# Shaping a nanobody against a bacterial transporter

The target, a bacterial transporter or one domain of it: MRPRFRACITAALACAAALAPARGLAGPPYTTDDPEPVPFRHWEVYLATADQWSHADGWGGTCPHLEVNYGAIPGVQLHLVAPLAWARPPGGPGRAGPGDTELGAKWRFLDEGTRRPQVGVFPLVELPTGDDRRGLGAGRAQVFLPVWVQKSLGAWTTYGGGGYWLSPGAGNRNWWLVGWQAQRRVADGVALGAEVFHSSAREIGGRGDTRFDVGAVLDLGALHHVLVSAGRALGSRAAQAYLAYQLTFGPGGGPEERAASGAPR

The starting binder, a 115-residue nanobody: QVQLQESGGGLVQPGGSLRLSCAASGSIFRNSLMGWYRQPPGKQREWVATIDYDGDKEYADSVKGRFAISRDNAKNTVYLQMNDLKPEDTAVYYCNAVKYMRNSWGQGTQVTVSS

Backbone model:
């Protein structure tokens, strides 16, 4: 465990040393997501660490956290997450192993207009591929059914919405997630943002959880991006952080489809 | 939340033995990593032992060879057999279950080893 745990931290730090940017500001580094798909025939690839701490659970997260998105048809994105999970309970030994693989498809069914927001859905499934014996996976498939809304207004972009998690298993509740994010381009290649999101109780006898994050997206040229966020729970002793390198590419070497379909149009 | 319930604590002389039990709800127990932690007087909670669903076990160095963790999956129960008890084993002992990176804790049971 310790070598893999150290390797994960080392890989995250090493990724901070490389790279140059371009695009996509919605979703990562935030929990709140958005309706905007990757442009047709383009790719987004993330190599990330997503970390959390709480008084009750100790440390945990996913690193490496590999996410791949592909614009399969206009307005539709395919989505894959392959995480290596880790956890260190309070006062206990750390563990690492496979987390649950996530698959999804994002469909924007309403394009942004001058006054009209873009709207889409993003059904996801988390497959029971993780090491649930060691507490690193759910042990059963889980499904998320959200609706997301986004609007751009000059240098500002705001997005949010929510969805419902189907979480089978004895003692589990299906639960809802709702969130809202706003961000502003504050300099060439720099966007700052914040979000608030709420999860209802996920287990029978559990409690809801409200959190906030602040974050940034740094564009290092057209293809390379650094994404970071950190925040905490409002009603408990818990915190989270995210750091990613994102690579974007496709026909024409950049997000040309996004310039035609994305923000101010 | 009374989803993990420890029992079997008490007062024992040095060199003695105790067996702790932890009854868990089936939803918590199934496919969970189970364990025991303890909190000595005036100290932070510390890990004692862990057992996974397949029965693979790990122990803290301070208890290795003296304590044995086991689980009965049919009864949704995990046990800690404590032998050759020493005064430094005095603590509140907590049952722990880990599911999807979330920890559940029992209320604890007092073990006192007094000469």
């Amino acid at each position: 465990m310790r070598p893999r745990f150290r390797a994960c931290i080392t890989a995250a730090l090493a990724c901070a040393a490389a790279l140059a940017p371009a695009r996509g500001l919605a979703g990562p580094p935030y929990t709140t997501d958005d309706p905007e798909p990757v442009p047709f025939r383009h790719w987004e690839v993330y190599l990330a660490t997503a970390d959390q701490w709480s008084h009750a659970d100790g440390w945990g997260g996913t690193c490496p956290h590999l996410e791949v998105n592909y614009g399969a048809i206009p307005g539709v994105q395919l989505h894959l997450v392959a995480p290596l999970a880790w956890a260190r309970p309070p006062g206990g030994p750390g563990r690492a192993g496979p987390g649950d693989t996530e698959l999804g498809a994002k469909w924007r069914f309403l394009d942004e207009g001058t006054r009209r927001p873009q709207v889409g859905v993003f059904p996801l499934v988390e497959l029971p591929t993780g090491d649930d014996r060691r507490g690193l996976g759910a042990g059963r498939a889980q499904v998320f059914l959200p609706v997301w809304v986004q609007k751009s207004l000059g240098a500002w972009t705001t997005y949010g919405g929510g969805g419902y998690w189907l979480s089978p298993g004895a003692g589990n509740r299906n639960w809802w997630l709702v969130g809202w994010q706003a961000q502003r381009r504050v300099a060439d290649g720099v966007a700052l943002g914040a979000e608030v999101f709420h999860s209802s109780a996920r287990e029978i006898g559990g409690r809801g959880d409200t959190r906030f994050d602040v974050g940034a997206v740094l564009d290092l040229g057209a293809l390379h991006h650094v994404l970071v966020s950190a925040g905490r729970a409002l009603g408990s002793r818990a915190a989270q952080a995210y750091l990613a390198y994102q690579l974007t590419f496709g026909p024409g070497g950049g997000p040309e489809e996004r310039a035609a379909s994305g923000a101010p149009r | 939340q009374v989803q993990l319930q420890e029992s079997g604590g008490g007062l024992v002389q040095p060199g003695g033995s105790l067996r702790l039990s932890c009854a868990a709800s089936g939803s918590i127990f199934r496919n969970s990593l189970m364990g025991w932690y303890r909190q000595p007087p005036g100290k932070q909670r510390e890990w004692v032992a862990t057992i996974d669903y397949d029965g693979d076990k790990e122990y803290a160095d301070s208890v290795k060879g003296r304590f044995a963790i086991s689980r009965d999956n049919a009864k949704n129960t995990v046990y800690l057999q404590m032998n050759d008890l020493k005064p430094e084993d005095t603590a509140v002992y907590y049952c722990n279950a880990v599911k999807y990176m979330r920890n559940s804790w029992g209320q604890g049971t007092q073990v006192t080893v007094s000469s």

The site consists mostly of target loops, including P89–P93 and D132–A138, with strand residues such as D57 and R95 alongside. The binder's CDR3 meets target D57 and the stretch around G135, its CDR1 rests on target R95, and its CDR2 pairs with target R133. Numbering runs sequentially along each chain and follows no antibody scheme.

Every structure and binding effect described here is computed, not measured. Each variant is made from the working design, the best so far, and compared with it.

## Variant 1: M101L and N103Q

Is the M101L and N103Q variant predicted to lose or gain affinity?

Result: It loses predicted affinity, so the starting design stays. Binder M101 lies against target A85 and makes a backbone hydrogen bond with G135, while binder N103 hydrogen-bonds to target D57. Branched leucine or longer glutamine may disturb this fit, but the variant cannot be placed reliably on the target, and neither substitution can be singled out.

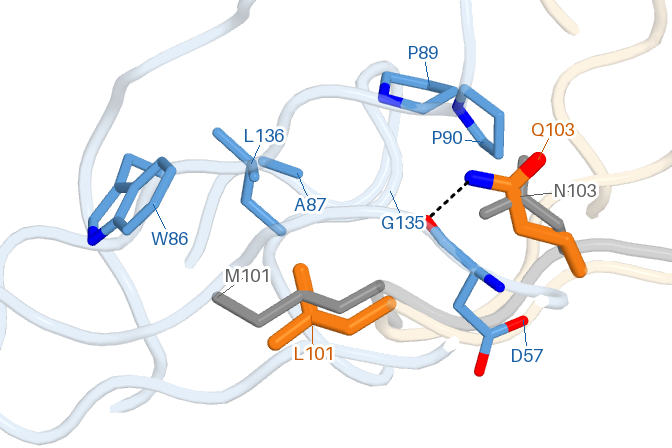
Binder M101L and N103Q near target D57, A87 and G135, with old side chains gray, new ones orange and target residues blue. These views use one predicted model apiece and draw its polar contacts as dashes; the description keeps to bonds found in a majority of the models.

## Variant 2: E58D and Y100N

Is a variant with E58D and Y100N expected to keep, gain or lose binding?

Result: It is expected to keep about the same binding, and is not adopted. Binder position 100 gives up tyrosine's hydrogen bond to target E126, stays against G137 and A138, and gains backbone hydrogen bonds with G135 and G137. Binder E58 grazes target P93 and R95, whereas the shorter aspartate reaches only P93. Gains and losses may cancel.

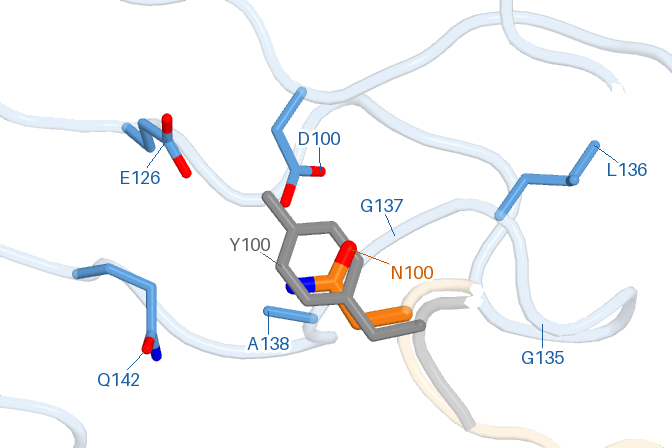
Binder Y100N beside target E126, G135, G137 and A138.

## Variant 3: S32G and N103Y

With S32G and N103Y, is predicted binding increased, decreased or unchanged?

Result: Greatly decreased in the prediction, so both are dropped. Binder S32 has no lasting target contact, while N103 bonds with target D57. A bulky ring may disrupt those bonds, or glycine may loosen CDR1. With no dependable model of this complex, both remain guesses.

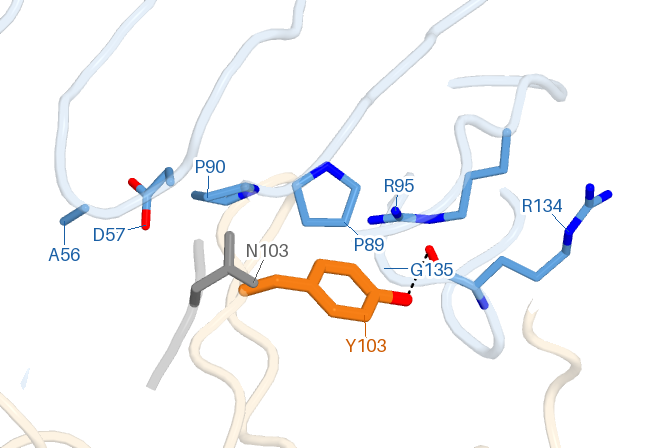
Binder N103Y near target D57, P89 and P90.

## Variant 4: V98H and N103H

Do V98H and N103H sacrifice predicted binding strength?

Result: Yes, predicted strength falls sharply, and neither is kept. Binder V98 makes no steady contact, and N103 again loses the amide that faces target D57. Histidine can hydrogen-bond, but its ring may have the wrong geometry. The variant's placement is uncertain, so either histidine could be responsible.

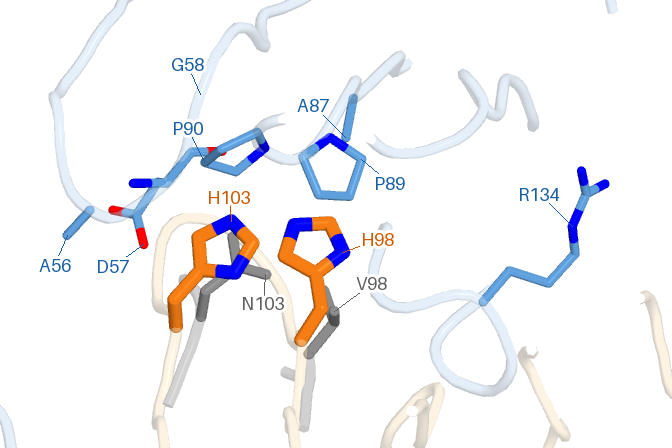
Binder V98H and N103H, overlaid on the earlier design's pose, near target D57, P89 and R134.

## Variant 5: S32N

What does S32N do to modelled affinity?

Result: It leaves modelled affinity about where it was, and serine stays. Neither residue at binder position 32 holds a contact with the target, which fits the neutral outcome. Binder Q1 loses its contact with target G205 at no evident cost.

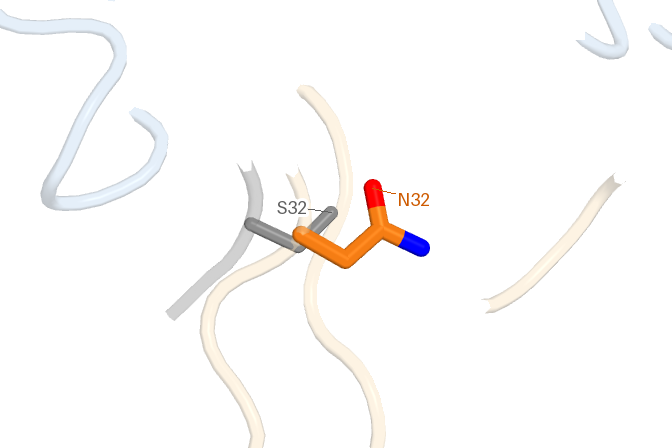
Binder S32N, with no target residue near enough to draw.

## Variant 6: Y100N

Is Y100N alone predicted to lose or gain affinity?

Result: It gains predicted affinity and enters the working design. Binder N100 still lies against target G137 and A138, though the hydrogen bond to E126 goes. Next door, binder R102 gains a salt bridge with target E203. A smaller polar side chain may let CDR3 settle more comfortably against the target loop. The comparison also suggests that E58D offsets this benefit in variant 2.

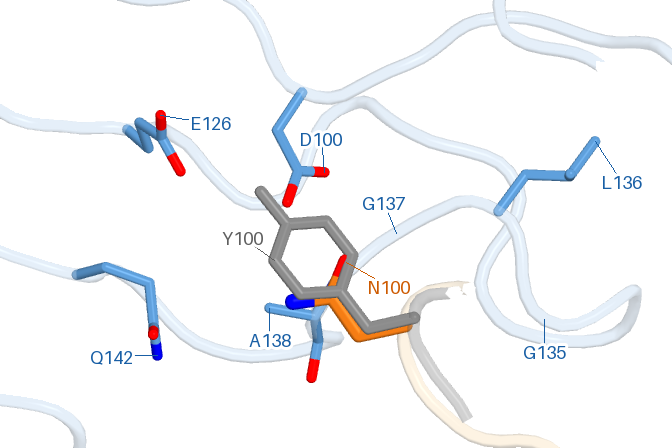
Binder Y100N with target E126 and the G135–A138 stretch.

## Variant 7: I28V and R30Y

Should we expect I28V with R30Y to keep, gain or lose binding?

Result: The pair is expected to gain binding, and both are carried forward. Binder R30 only brushes target A170, whereas Y30 rests against it, offering a flat ring to a small nonpolar side chain. Binder position 28 has no steady contact before or after. The contacts point to Y30, although no variant separates the two.

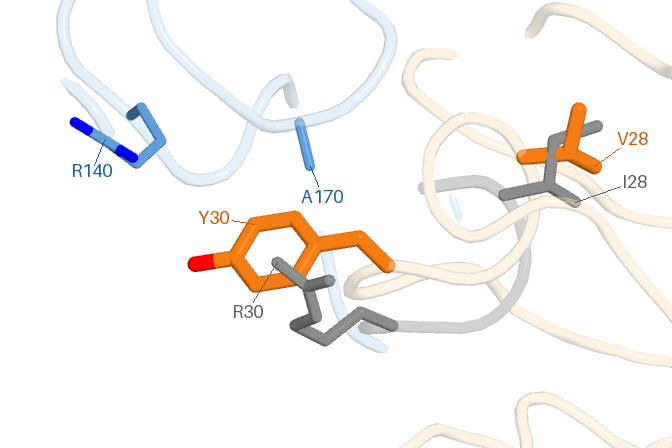
Binder I28V and R30Y, shown with target R140 and A170.

## Variant 8: V98L and M101Y

Do V98L and M101Y leave computed binding increased, decreased or unchanged?

Result: Computed binding is greatly decreased, and the working design stands. There, binder M101 fits against target G60, G61 and L136 and bonds to the G135 backbone, while binder V98 skims target R95 and G135. A rigid ring may not fit where flexible methionine does. The variant yields no trustworthy bound structure, however, and leucine may contribute.

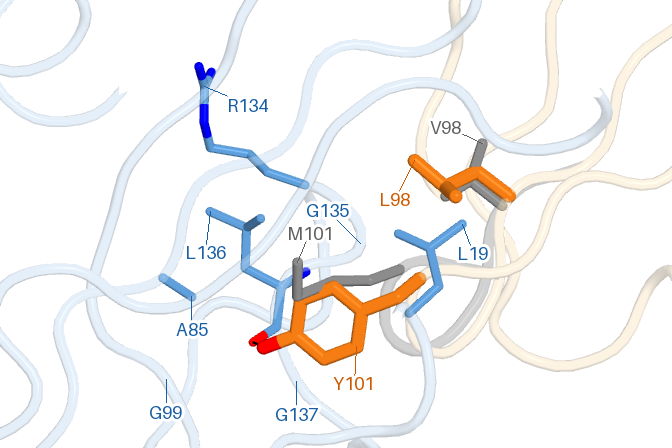
Binder V98L and M101Y near target A85, G135 and L136.

## Variant 9: S27G and N100G

Is modelled binding strength sacrificed by S27G and N100G?

Result: Yes, the modelled loss is large, and both are discarded. In the working design, binder N100 lies on target G137 and A138 and makes backbone hydrogen bonds with G135 and G137. G100 has only glancing contacts, and binder M101 loses its hold on target G135 and L136. Binder position 27 also eases away from target G171. Glycine's flexibility may unsettle the loops, suggesting that even backbone bonds depend on side chains.

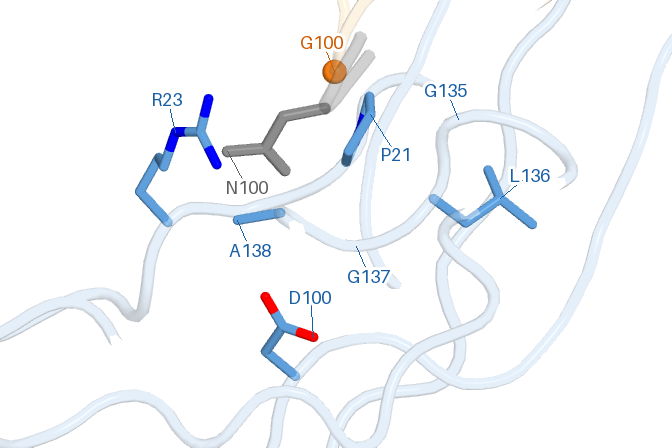
Binder N100G beside target G135, L136, G137 and A138.

## Variant 10: L33F

What does L33F do to predicted affinity?

Result: It reduces predicted affinity greatly, so leucine stays. Binder L33 sits against target R95 and R134. Phenylalanine keeps both and also reaches target R133, while binder Y53 loses its contact with that arginine. The larger ring may crowd its neighbour, though the contacts alone hardly explain so large a drop.

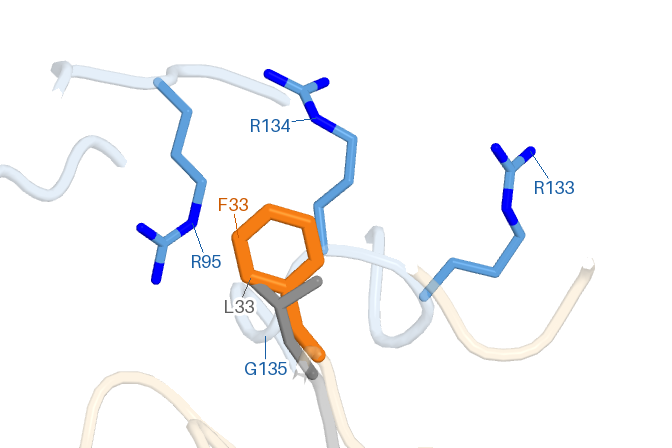
Binder L33F among target R95, R133 and R134.

## Variant 11: D56S and V98M

Does the variant with D56S and V98M lose or gain computed affinity?

Result: It gains computed affinity and becomes the working design. Binder M98 settles against target G135, which valine scarcely reaches. Target R95 gains a hydrogen bond with binder T50 and a salt bridge with binder E58, and binder Y37 meets target G91. Methionine's long, flexible chain may help seat the interface. Binder position 56 has no steady contact either way, but D56S could act indirectly.

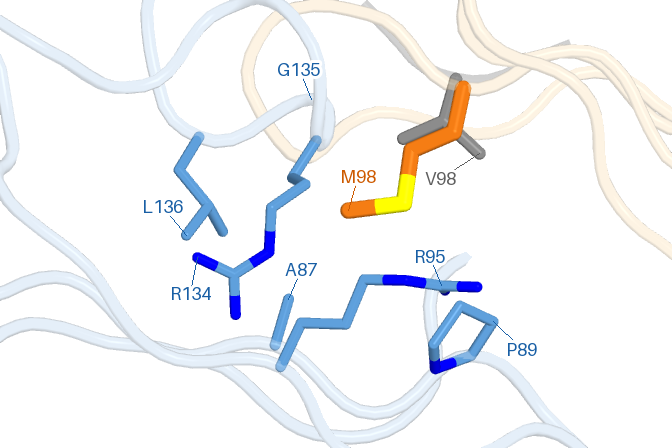
Binder V98M near target R95, R134 and G135.

## Variant 12: Y30N and E58D

With Y30N and E58D, is the binder expected to keep, gain or lose binding?

Result: It is expected to lose a great deal, and neither is retained. Binder N30 gives up tyrosine's contact with target A170. Binder D58 keeps its negative charge but loses the salt bridge to target R95, probably because it is one carbon shorter. Binder N103 also loses a hydrogen bond to target D57. Both substitutions plausibly contribute.

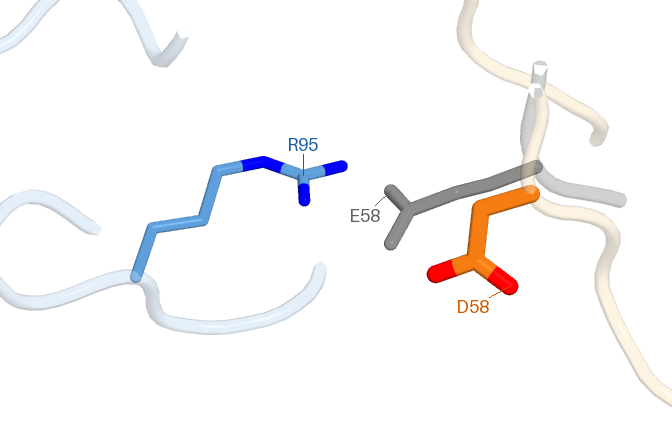
Binder E58D beside target R95.

## Variant 13: D54I and N103Y

How would you classify predicted binding after D54I and N103Y: increased, decreased or unchanged?

Result: Predicted binding is decreased, so the working design remains. Binder I54 still touches target R133 but cannot form aspartate's salt bridge, although binder D52 picks one up. Binder Y103 lies against target D57 and P89 without asparagine's hydrogen bonds. At both positions, simple contact appears to be a poor substitute for polar pairing, but their shares of the loss are unknown.

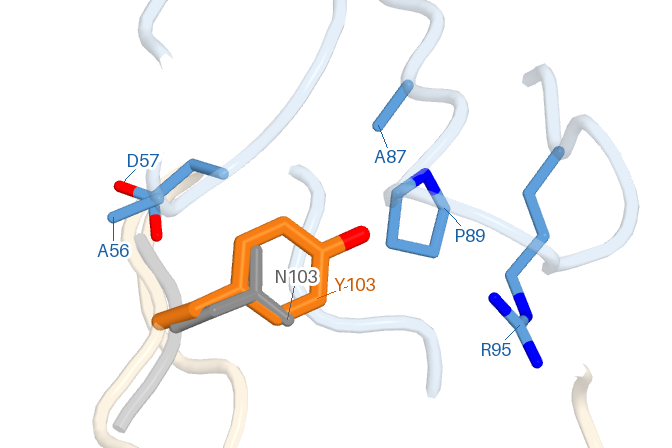
Binder N103Y near target A56, D57 and P89.

## Variant 14: G26A and Y53F

Do G26A and Y53F sacrifice computed binding strength?

Result: No, computed strength is roughly preserved, though the pair is not adopted. Binder Y53 hydrogen-bonds to target D132 and lies against D132 and R133, whereas F53, lacking the hydroxyl, holds no steady contact. Binder position 26 loses a faint touch on target A170. The contacts do not explain why these losses cost so little.

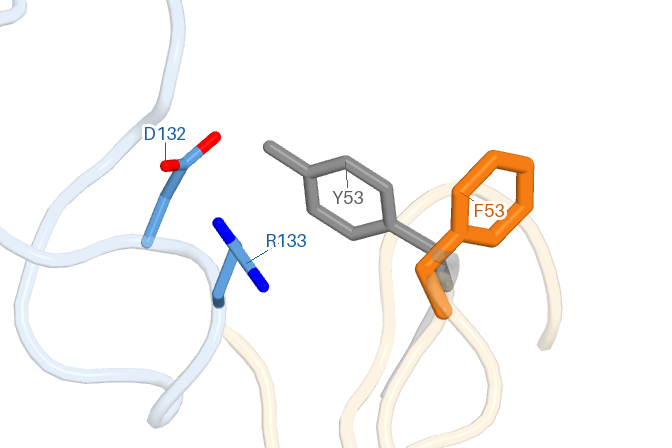
Binder Y53F beside target D132 and R133.

## The final design

The best design overall is variant 11, which carries I28V, R30Y, D56S, V98M and Y100N and is predicted to bind far better than the start.

Its sequence: QVQLQESGGGLVQPGGSLRLSCAASGSVFYNSLMGWYRQPPGKQREWVATIDYDGSKEYADSVKGRFAISRDNAKNTVYLQMNDLKPEDTAVYYCNAMKNMRNSWGQGTQVTVSS

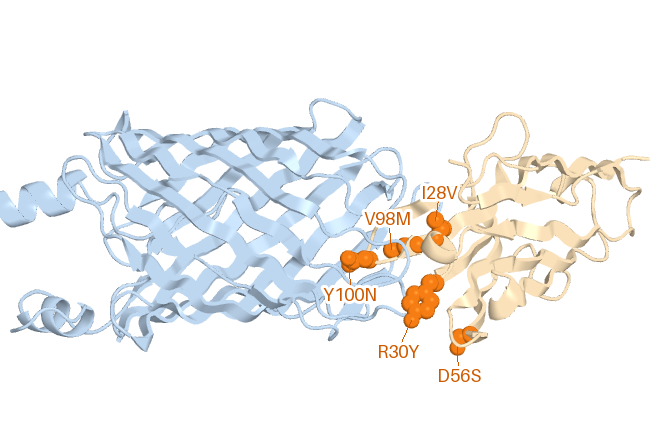
The whole final complex, with the target pale blue, the binder pale orange and side chains that differ from the start as orange spheres.

## What this target wants from a binder

The predictions favor a CDR3 that lies closely along target G135–A138. Asparagine at binder position 100 is the one gain isolated by a single substitution. Flexible methionines at 98 and 101 accompany it, and N103 supplies hydrogen bonds to target D57. Every variant replacing N103 fares worse, though each carries a second substitution.

Around this core, the favored design meets target arginines with acids: binder D54 pairs with target R133, and binder E58 has the length to reach target R95. It also keeps leucine at binder position 33 and sets Y30 against target A170. Framework residues Y37, W47 and W105 of the binder cover target P90–P93, but are untested.

The predictions disfavor phenylalanine at binder position 33. On the less certain evidence of paired substitutions, they also argue against rings at 101 or 103, glycine at 100 and a shortened acid at 58.